The target is a nucleotidyltransferase domain-containing protein from Chloroflexota.

Target sequence: MTTEREAQLEALLRTLIERVKPEKVVLFGSYADDTATPQSDIDLLVILESDLRRDRRQEMISRALRPRRVPVDILAYTPAEVETCMANPASFVRHILTTGKIIYERHTERMVGESMG

Starting nanobody, numbered sequentially along the chain: QVQLVESGGGSVQAGGSLRLSCVASGDTFRLLLMGWFRQAPGKEREGVAALDTRSGSTYYADSVKGRFTVSLDNAKNTVYLQMNSLKPEDTALYYCAAAENFTYFPLDPGFYEYWGQGTQVTVSA

Predicted complex (target, then binder):
């Protein structure tokens, strides 16, 4: 990934964290496997708690990332939905989580005992 | 809340060494990243070194690789920056920082939530 594209991804991530407050963000597709071209989308799986339907979550996140200079594709799943997807070997979300690059992860109560103290 | 207190700054001649310490107190079990940043007069704050508190993975700016080492003592809730082969361009106010989140960009100060007051390092020719 080029320095310019890393800077674009870094700026998007800052905006995403500030406005959406996700639990985890996973980069996948051509940016994650270093095959991106100048015309490639940034593909993100965003994991967050939400009471919205998935299409509404994805719309909300897409609006929160405007304005932007690079195309971004958003998949937005809750932790419970991810758990269901992980049980299915054919799930695309499972594939993303096993082959993608975690670029952000927020601390949760399940991480007790893993911190500095 | 987490509080960070730096120490170990001072004046040293080029080629010398210093060790900075940062003691974390409060809800430190929530911290996933700890890092060192610096700011020279007239320049923006820049990342120097960072550490993932779970894996122990370390990250360094290119300008300090091979000369600086970041480490963590969990028993003392203390992160260290060992600075060897110091150069005049290392002169800056050094800050300890920490975050409750992991990020792929651990040297970007914008991802850090907690900051110390800073400790001055001055390297003379």
């Amino acid at each position: 990934m080029t320095t310019e594209r890393e800077a674009q991804l870094e700026a998007l991530l800052r905006t995403l964290i500030e406005r959406v407050k996700p639990e985890k963000v996973v980069l996948f597709g051509s940016y994650a496997d270093d095959t991106a071209t100048p015309q490639s989308d940034i593909d993100l799986l965003v994991i967050l708690e939400s009471d919205l339907r998935r299409d509404r979550r994805q719309e909300m996140i897409s609006r929160a990332l405007r304005p932007r200079r690079v195309p971004v594709d958003i998949l937005a799943y809750t932790p419970a939905e991810v758990e269901t997807c992980m049980a299915n070997p054919a799930s695309f979300v499972r594939h993303i989580l096993t082959t993608g690059k975690i670029i952000y992860e927020r601390h949760t109560e399940r991480m007790v005992g893993e911190s500095m103290g | 809340q987490v509080q960070l207190v730096e120490s170990g700054g001072g004046s040293v001649q080029a080629g010398g060494s210093l060790r900075l310490s940062c003691v974390a107190s409060g809800d430190t079990f929530r911290l996933l990243l700890m890092g060192w940043f610096r700011q020279a007069p007239g320049k923006e704050r820049e990342g120097v070194a960072a550490l993932d508190t779970r894996s122990g993975s370390t990250y360094y700016a290119d300008s300090v690789k091979g000369r600086f080492t970041v480490s963590l003592d969990n028993a003392k809730n203390t992160v260290y920056l060992q600075m060897n082969s110091l150069k005049p361009e290392d002169t800056a106010l050094y800050y300890c920082a920490a975050a409750e989140n992991f990020t792929y960009f651990p040297l970007d100060p914008g991802f850090y939530e907690y900051w110390g007051q800073g400790t001055q390092v001055t390297v003379s020719a």

Every structure and effect described here comes from computational prediction, not measurement.

The first round makes the swap F102W in the binder's CDR3, where phenylalanine pairs backbone to backbone with E105 on a target strand. The swap is expected to help greatly and becomes the template, the design on which further swaps are made. Tryptophan keeps the pairing and also rests on target I102 and I103, probably because its larger ring reaches nonpolar surface that phenylalanine misses.

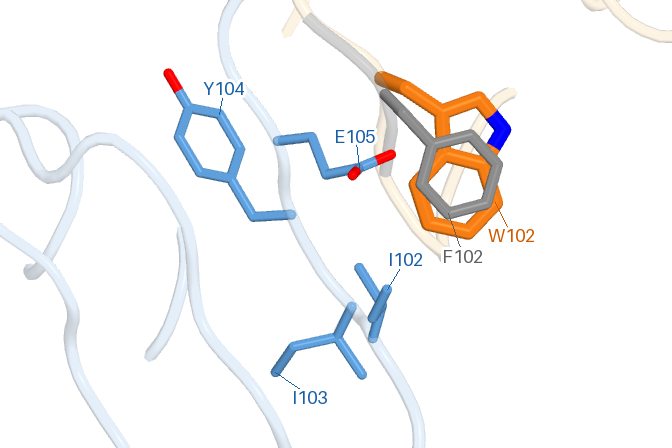
F102W beside target I102, I103, Y104 and E105, with the old side chain gray, the new one orange and target residues blue. Only one of the repeated predictions is pictured each time, with dashes for its possible hydrogen bonds; the text goes by what most predictions agree on, which may be fewer bonds.

Round two tries N101F/W102E/G110F in CDR3. Binder N101 lies against target Y104, W102 covers target I102 and I103, and G110 has no steady contact. The set is computed to be strongly unfavorable. Both phenylalanines find target surface, but E102 gives up the isoleucine packing and brings a like charge near target E105, a plausible cause. The pose also shifts, and binder T103 loses its hydrogen bond to the target strand.

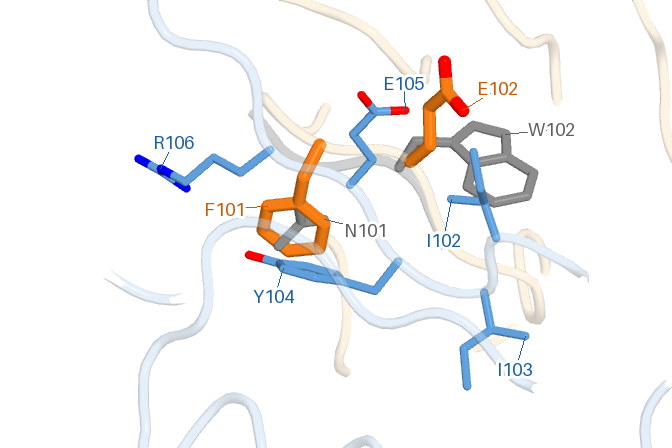
W102E and N101F with target residues I102 through R106.

Next comes R30F/T103R/F111L. In CDR1, R30 grazes target H107; in CDR3, T103 hydrogen-bonds to the backbone of target I103, and F111 sits on the target's helical L13, R14 and I17. This combination is expected to hurt badly. The variant cannot be placed reliably on the target, so no contacts show which swap is responsible.

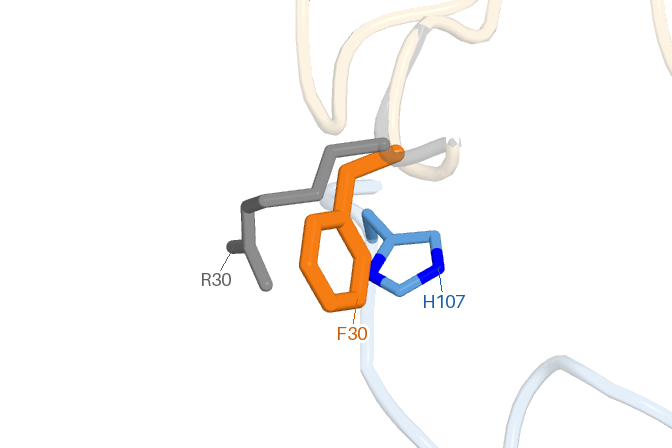
R30F near target H107, with the variant overlaid on the template's pose.

Round four tests N101I/Y104R in CDR3. Binder N101 touches target Y104, while the binder's own Y104 lies on target K101 and I103 and pairs with the latter's backbone. The pair is computed to be favorable and is carried forward. Binder I101 contacts target Y104 and R106, and R104 keeps the backbone pairing while forming a salt bridge with target E6. That charge match may explain the gain, though neither swap is tested alone.

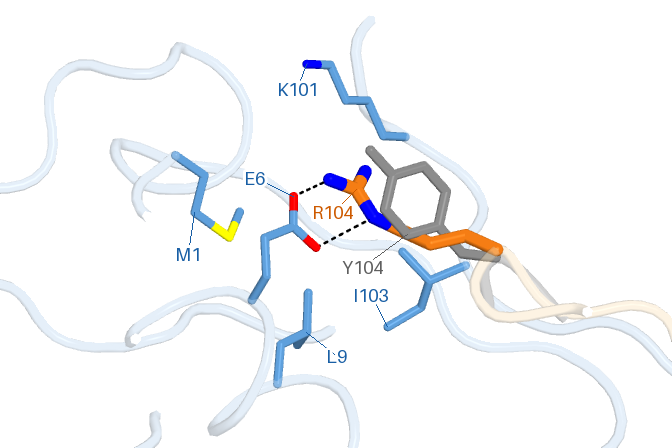
Y104R with target M1, E6, L9, K101 and I103.

In R30S/L32F/I101P, the swaps replace binder R30, now touching target H107 and salt-bridged to E109; L32 of CDR1, also on H107; and I101, on target Y104 and R106. The result is computed to be highly unfavorable, and no dependable pose emerges. Proline could distort the stretch of CDR3 that pairs with the target strand, but the CDR1 swaps may matter as much.

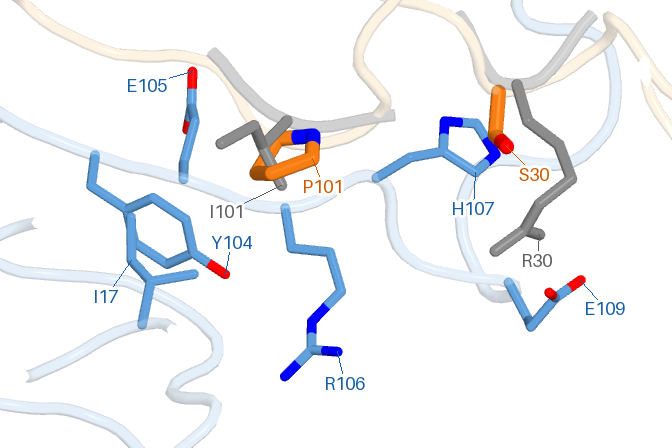
I101P and R30S overlaid on the template's pose, near target I17, Y104 through H107, and E109.

Round six makes the single swap F111Y at the binder ring that covers target L13, R14 and I17. It is expected to hurt severely. Tyrosine retains only I17, and binder D108 stops packing against target E10. The added hydroxyl probably fits poorly on this largely nonpolar patch and displaces the ring.

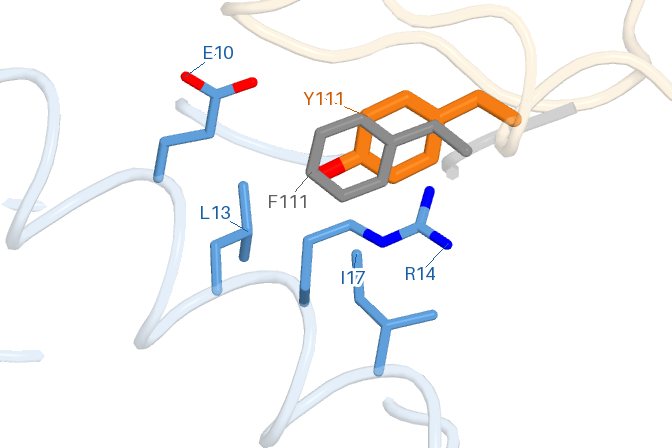
F111Y against target E10, L13, R14 and I17.

I101V shortens the binder side chain lying on target Y104 and R106. The swap is computed to be about neutral, and the template keeps isoleucine. Valine touches the same residues, suggesting that the extra methyl group adds little.

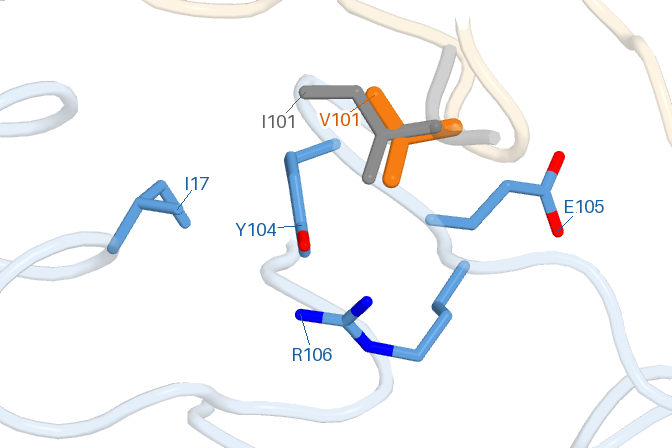
I101V with target I17, Y104, E105 and R106.

Round eight combines W102N/G110D. The binder's tryptophan covers target I102 and I103, and its glycine only brushes target R14. Together the swaps are expected to hurt a great deal. D110 gains a salt bridge with R14, but N102 keeps only the backbone pairing with target E105. As in round two, the lost ring packing is a likely cause, although both rounds also replace G110.

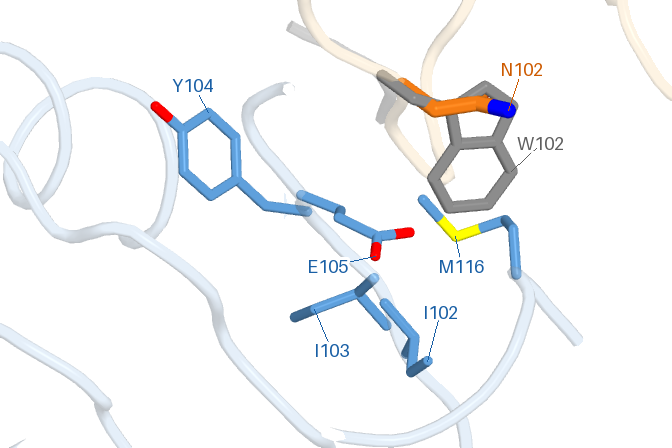
W102N with target I102 through E105 and M116.

The following round tries T28I/I101L/T103I. In CDR1, T28 has no consistent contact; binder I101 rests on target Y104 and R106, and T103 hydrogen-bonds to the backbone of target I103. The set is expected to help and becomes the template. Binder I103 trades that bond for packing on target L13 and Y104, L101 stays on Y104, and I28 just reaches target M116. Binder L32 adds target M111, while F111 exchanges L13 for E10. Nonpolar filling between the target's helix and strand may drive the gain, but no swap is isolated.

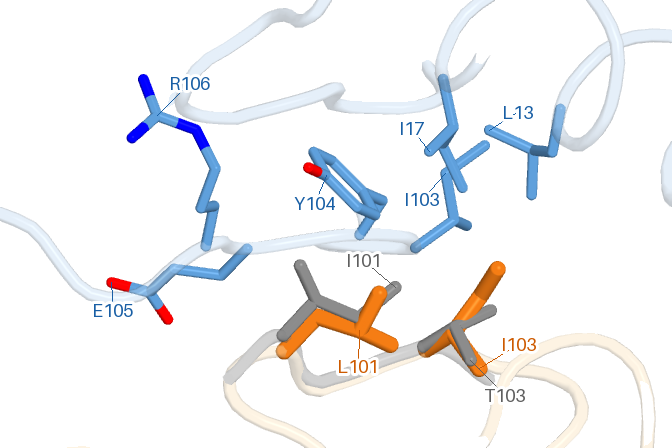
I101L and T103I with target L13, I17 and I103 through R106.

Round ten makes F111Q, replacing the binder ring that now lies on target E10, R14 and I17. On its own, this swap is computed to be very unfavorable, leaving no trustworthy pose. Taken with the tyrosine result, it suggests that this helix face prefers a wholly nonpolar side chain.

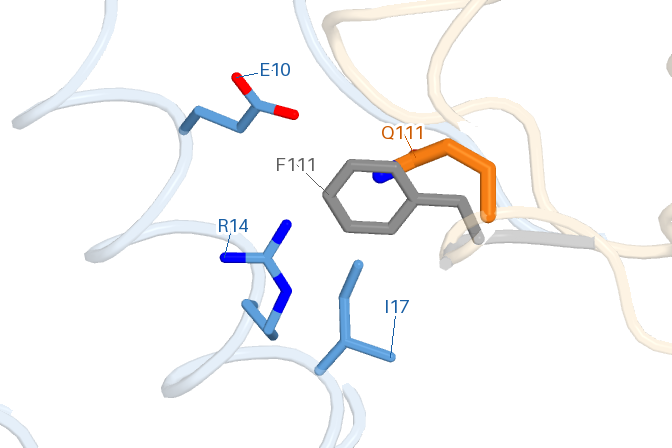
F111Q overlaid on the template's pose, beside target E10, R14 and I17.

L32A/T53S/F105T changes all three binder loops. L32 contacts target R106, H107 and M111, T53 in CDR2 skims target M116, and F105 lies on the target helix at L9, E10 and L13. The swaps are expected to hurt substantially, and the binder's placement becomes uncertain. Shrinking L32 and F105 together plausibly removes too much nonpolar contact, though their shares cannot be separated.

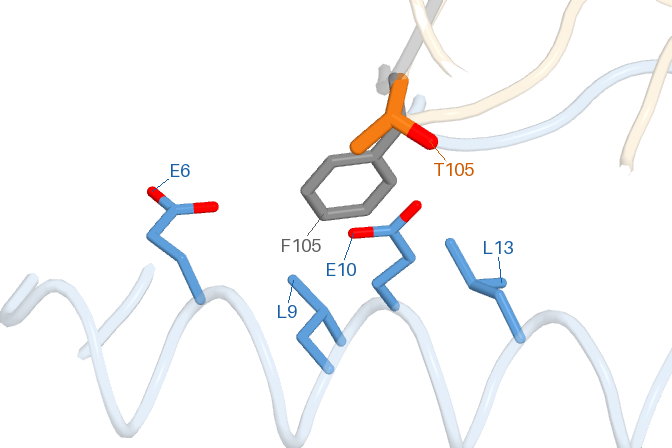
F105T overlaid on the template's pose, beside target E6, L9, E10 and L13.

Round twelve pairs L32V/R104Y. Binder L32 spans target R106, H107 and M111, and R104 bridges to target E6 while lying along target I103. The outcome is computed to be strongly unfavorable. Valine reaches only H107, tyrosine returns to target K101 without the E6 salt bridge, and binder R54 in CDR2 loses its salt bridge to target E105. Any of these losses could contribute.

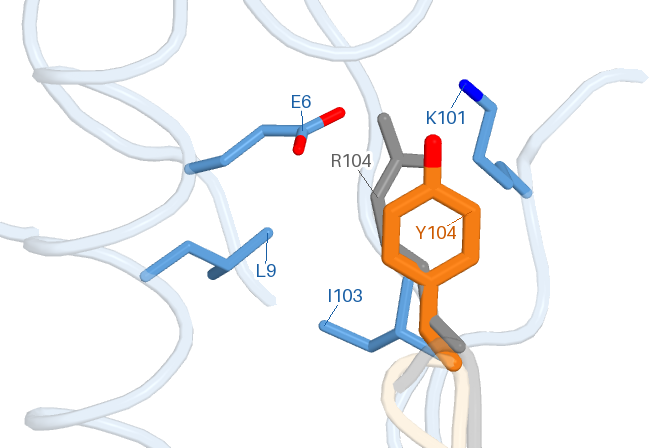
R104Y, made alongside L32V, with target E6, L9, K101 and I103.

With W102Y/I103T, the binder residues replaced are the tryptophan on target I102 and I103 and the isoleucine on target L13 and Y104. The pair is expected to hurt, though less than the other setbacks so far. Tyrosine preserves tryptophan's contacts, while threonine regains its hydrogen bond to the target backbone at the cost of the packing. A smaller ring, the lost nonpolar contact or both could account for the decline.

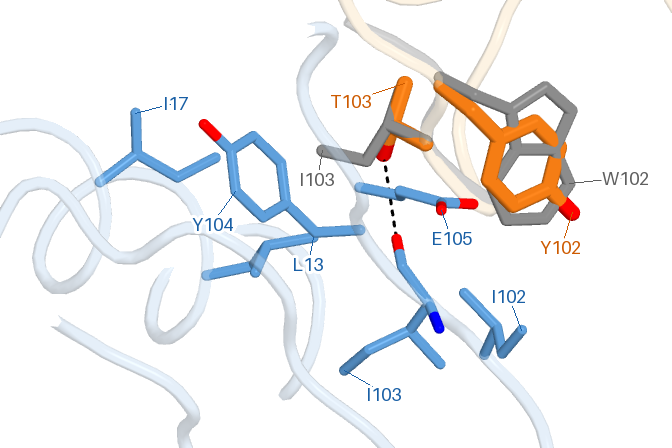
W102Y and I103T with target L13, I17 and I102 through E105.

Round fourteen tries L101N/R104Y, replacing the binder leucine on target Y104 and the arginine that reaches target E6. A large unfavorable effect is computed. N101 hydrogen-bonds to target Y104 and H107, and the new tyrosine to target K101. However, the E6 salt bridge disappears, binder E100 loses its backbone bond to H107, and binder I103 leaves target L13. The new polar contacts apparently do not make up for these losses.

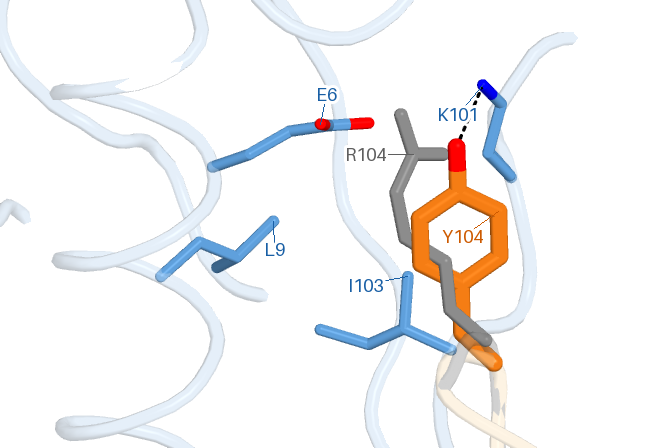
R104Y, made alongside L101N, with target E6, L9, K101 and I103.

In L31Y/L32Y/R104K, binder L31 starts out grazing target M116, L32 covers target R106, H107 and M111, and R104 bridges to target E6. The set is expected to hurt considerably. Lysine keeps the salt bridge and backbone pairing, while Y31 has no lasting contact. Y32 hydrogen-bonds to target E105 but leaves R106 and M111, and binder R30 comes off H107. This points tentatively to CDR1, without establishing that lysine can replace arginine.

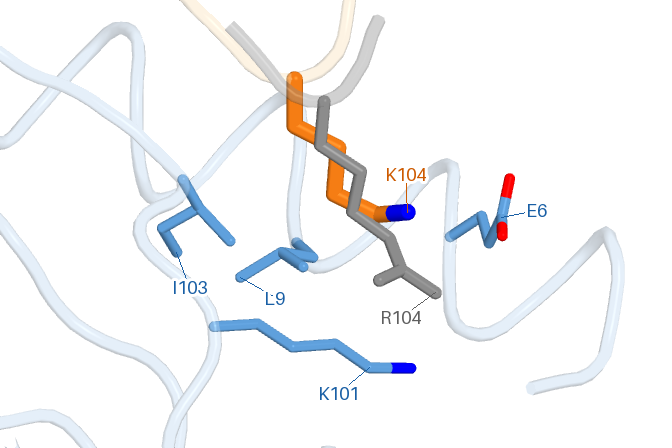
R104K with target E6, L9, K101 and I103.

The best design overall is the template from round nine, carrying T28I/N101L/F102W/T103I/Y104R. Its interface is predicted with confidence, and the combined swaps are computed to be strongly favorable relative to the start.

Final sequence: QVQLVESGGGSVQAGGSLRLSCVASGDIFRLLLMGWFRQAPGKEREGVAALDTRSGSTYYADSVKGRFTVSLDNAKNTVYLQMNSLKPEDTALYYCAAAELWIRFPLDPGFYEYWGQGTQVTVSA

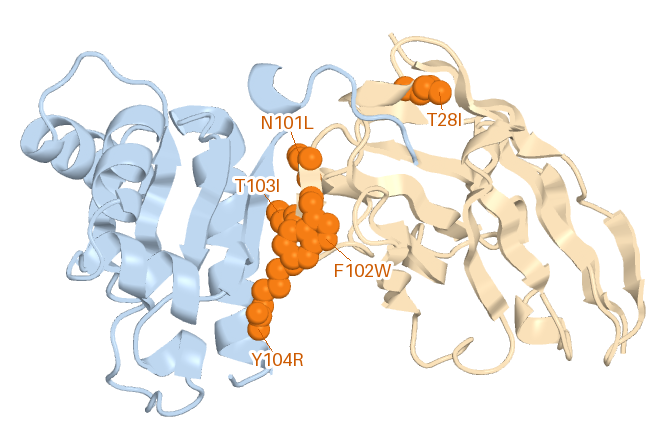
The whole final complex, with the target pale blue, the binder pale orange and side chains that differ from the start as orange spheres.

The predictions favor a CDR3 whose backbone runs along the target at I103, E105 and H107 while its side chains cover the strand and nearby helix. Single swaps give the firmest guidance: tryptophan at binder position 102, over target I102 and I103, and phenylalanine at 111, over target R14 and I17. Combined swaps support an aliphatic residue at binder 101, isoleucine at 103 against target L13 and Y104, and arginine at 104 facing target E6.

The favored designs also retain binder L32 near target H107 and F105 on the helix, though neither is tested alone. The untested salt bridges from binder R54 to target E105 and from binder D108 to target R14 complete the modelled interface. The predictions argue against polar groups at binder 111 and, less directly, against small polar or acidic residues at 102, tyrosine in place of R104, and resizing L32. Variants that gain hydrogen bonds or salt bridges while giving up established nonpolar packing are repeatedly computed to be unfavorable.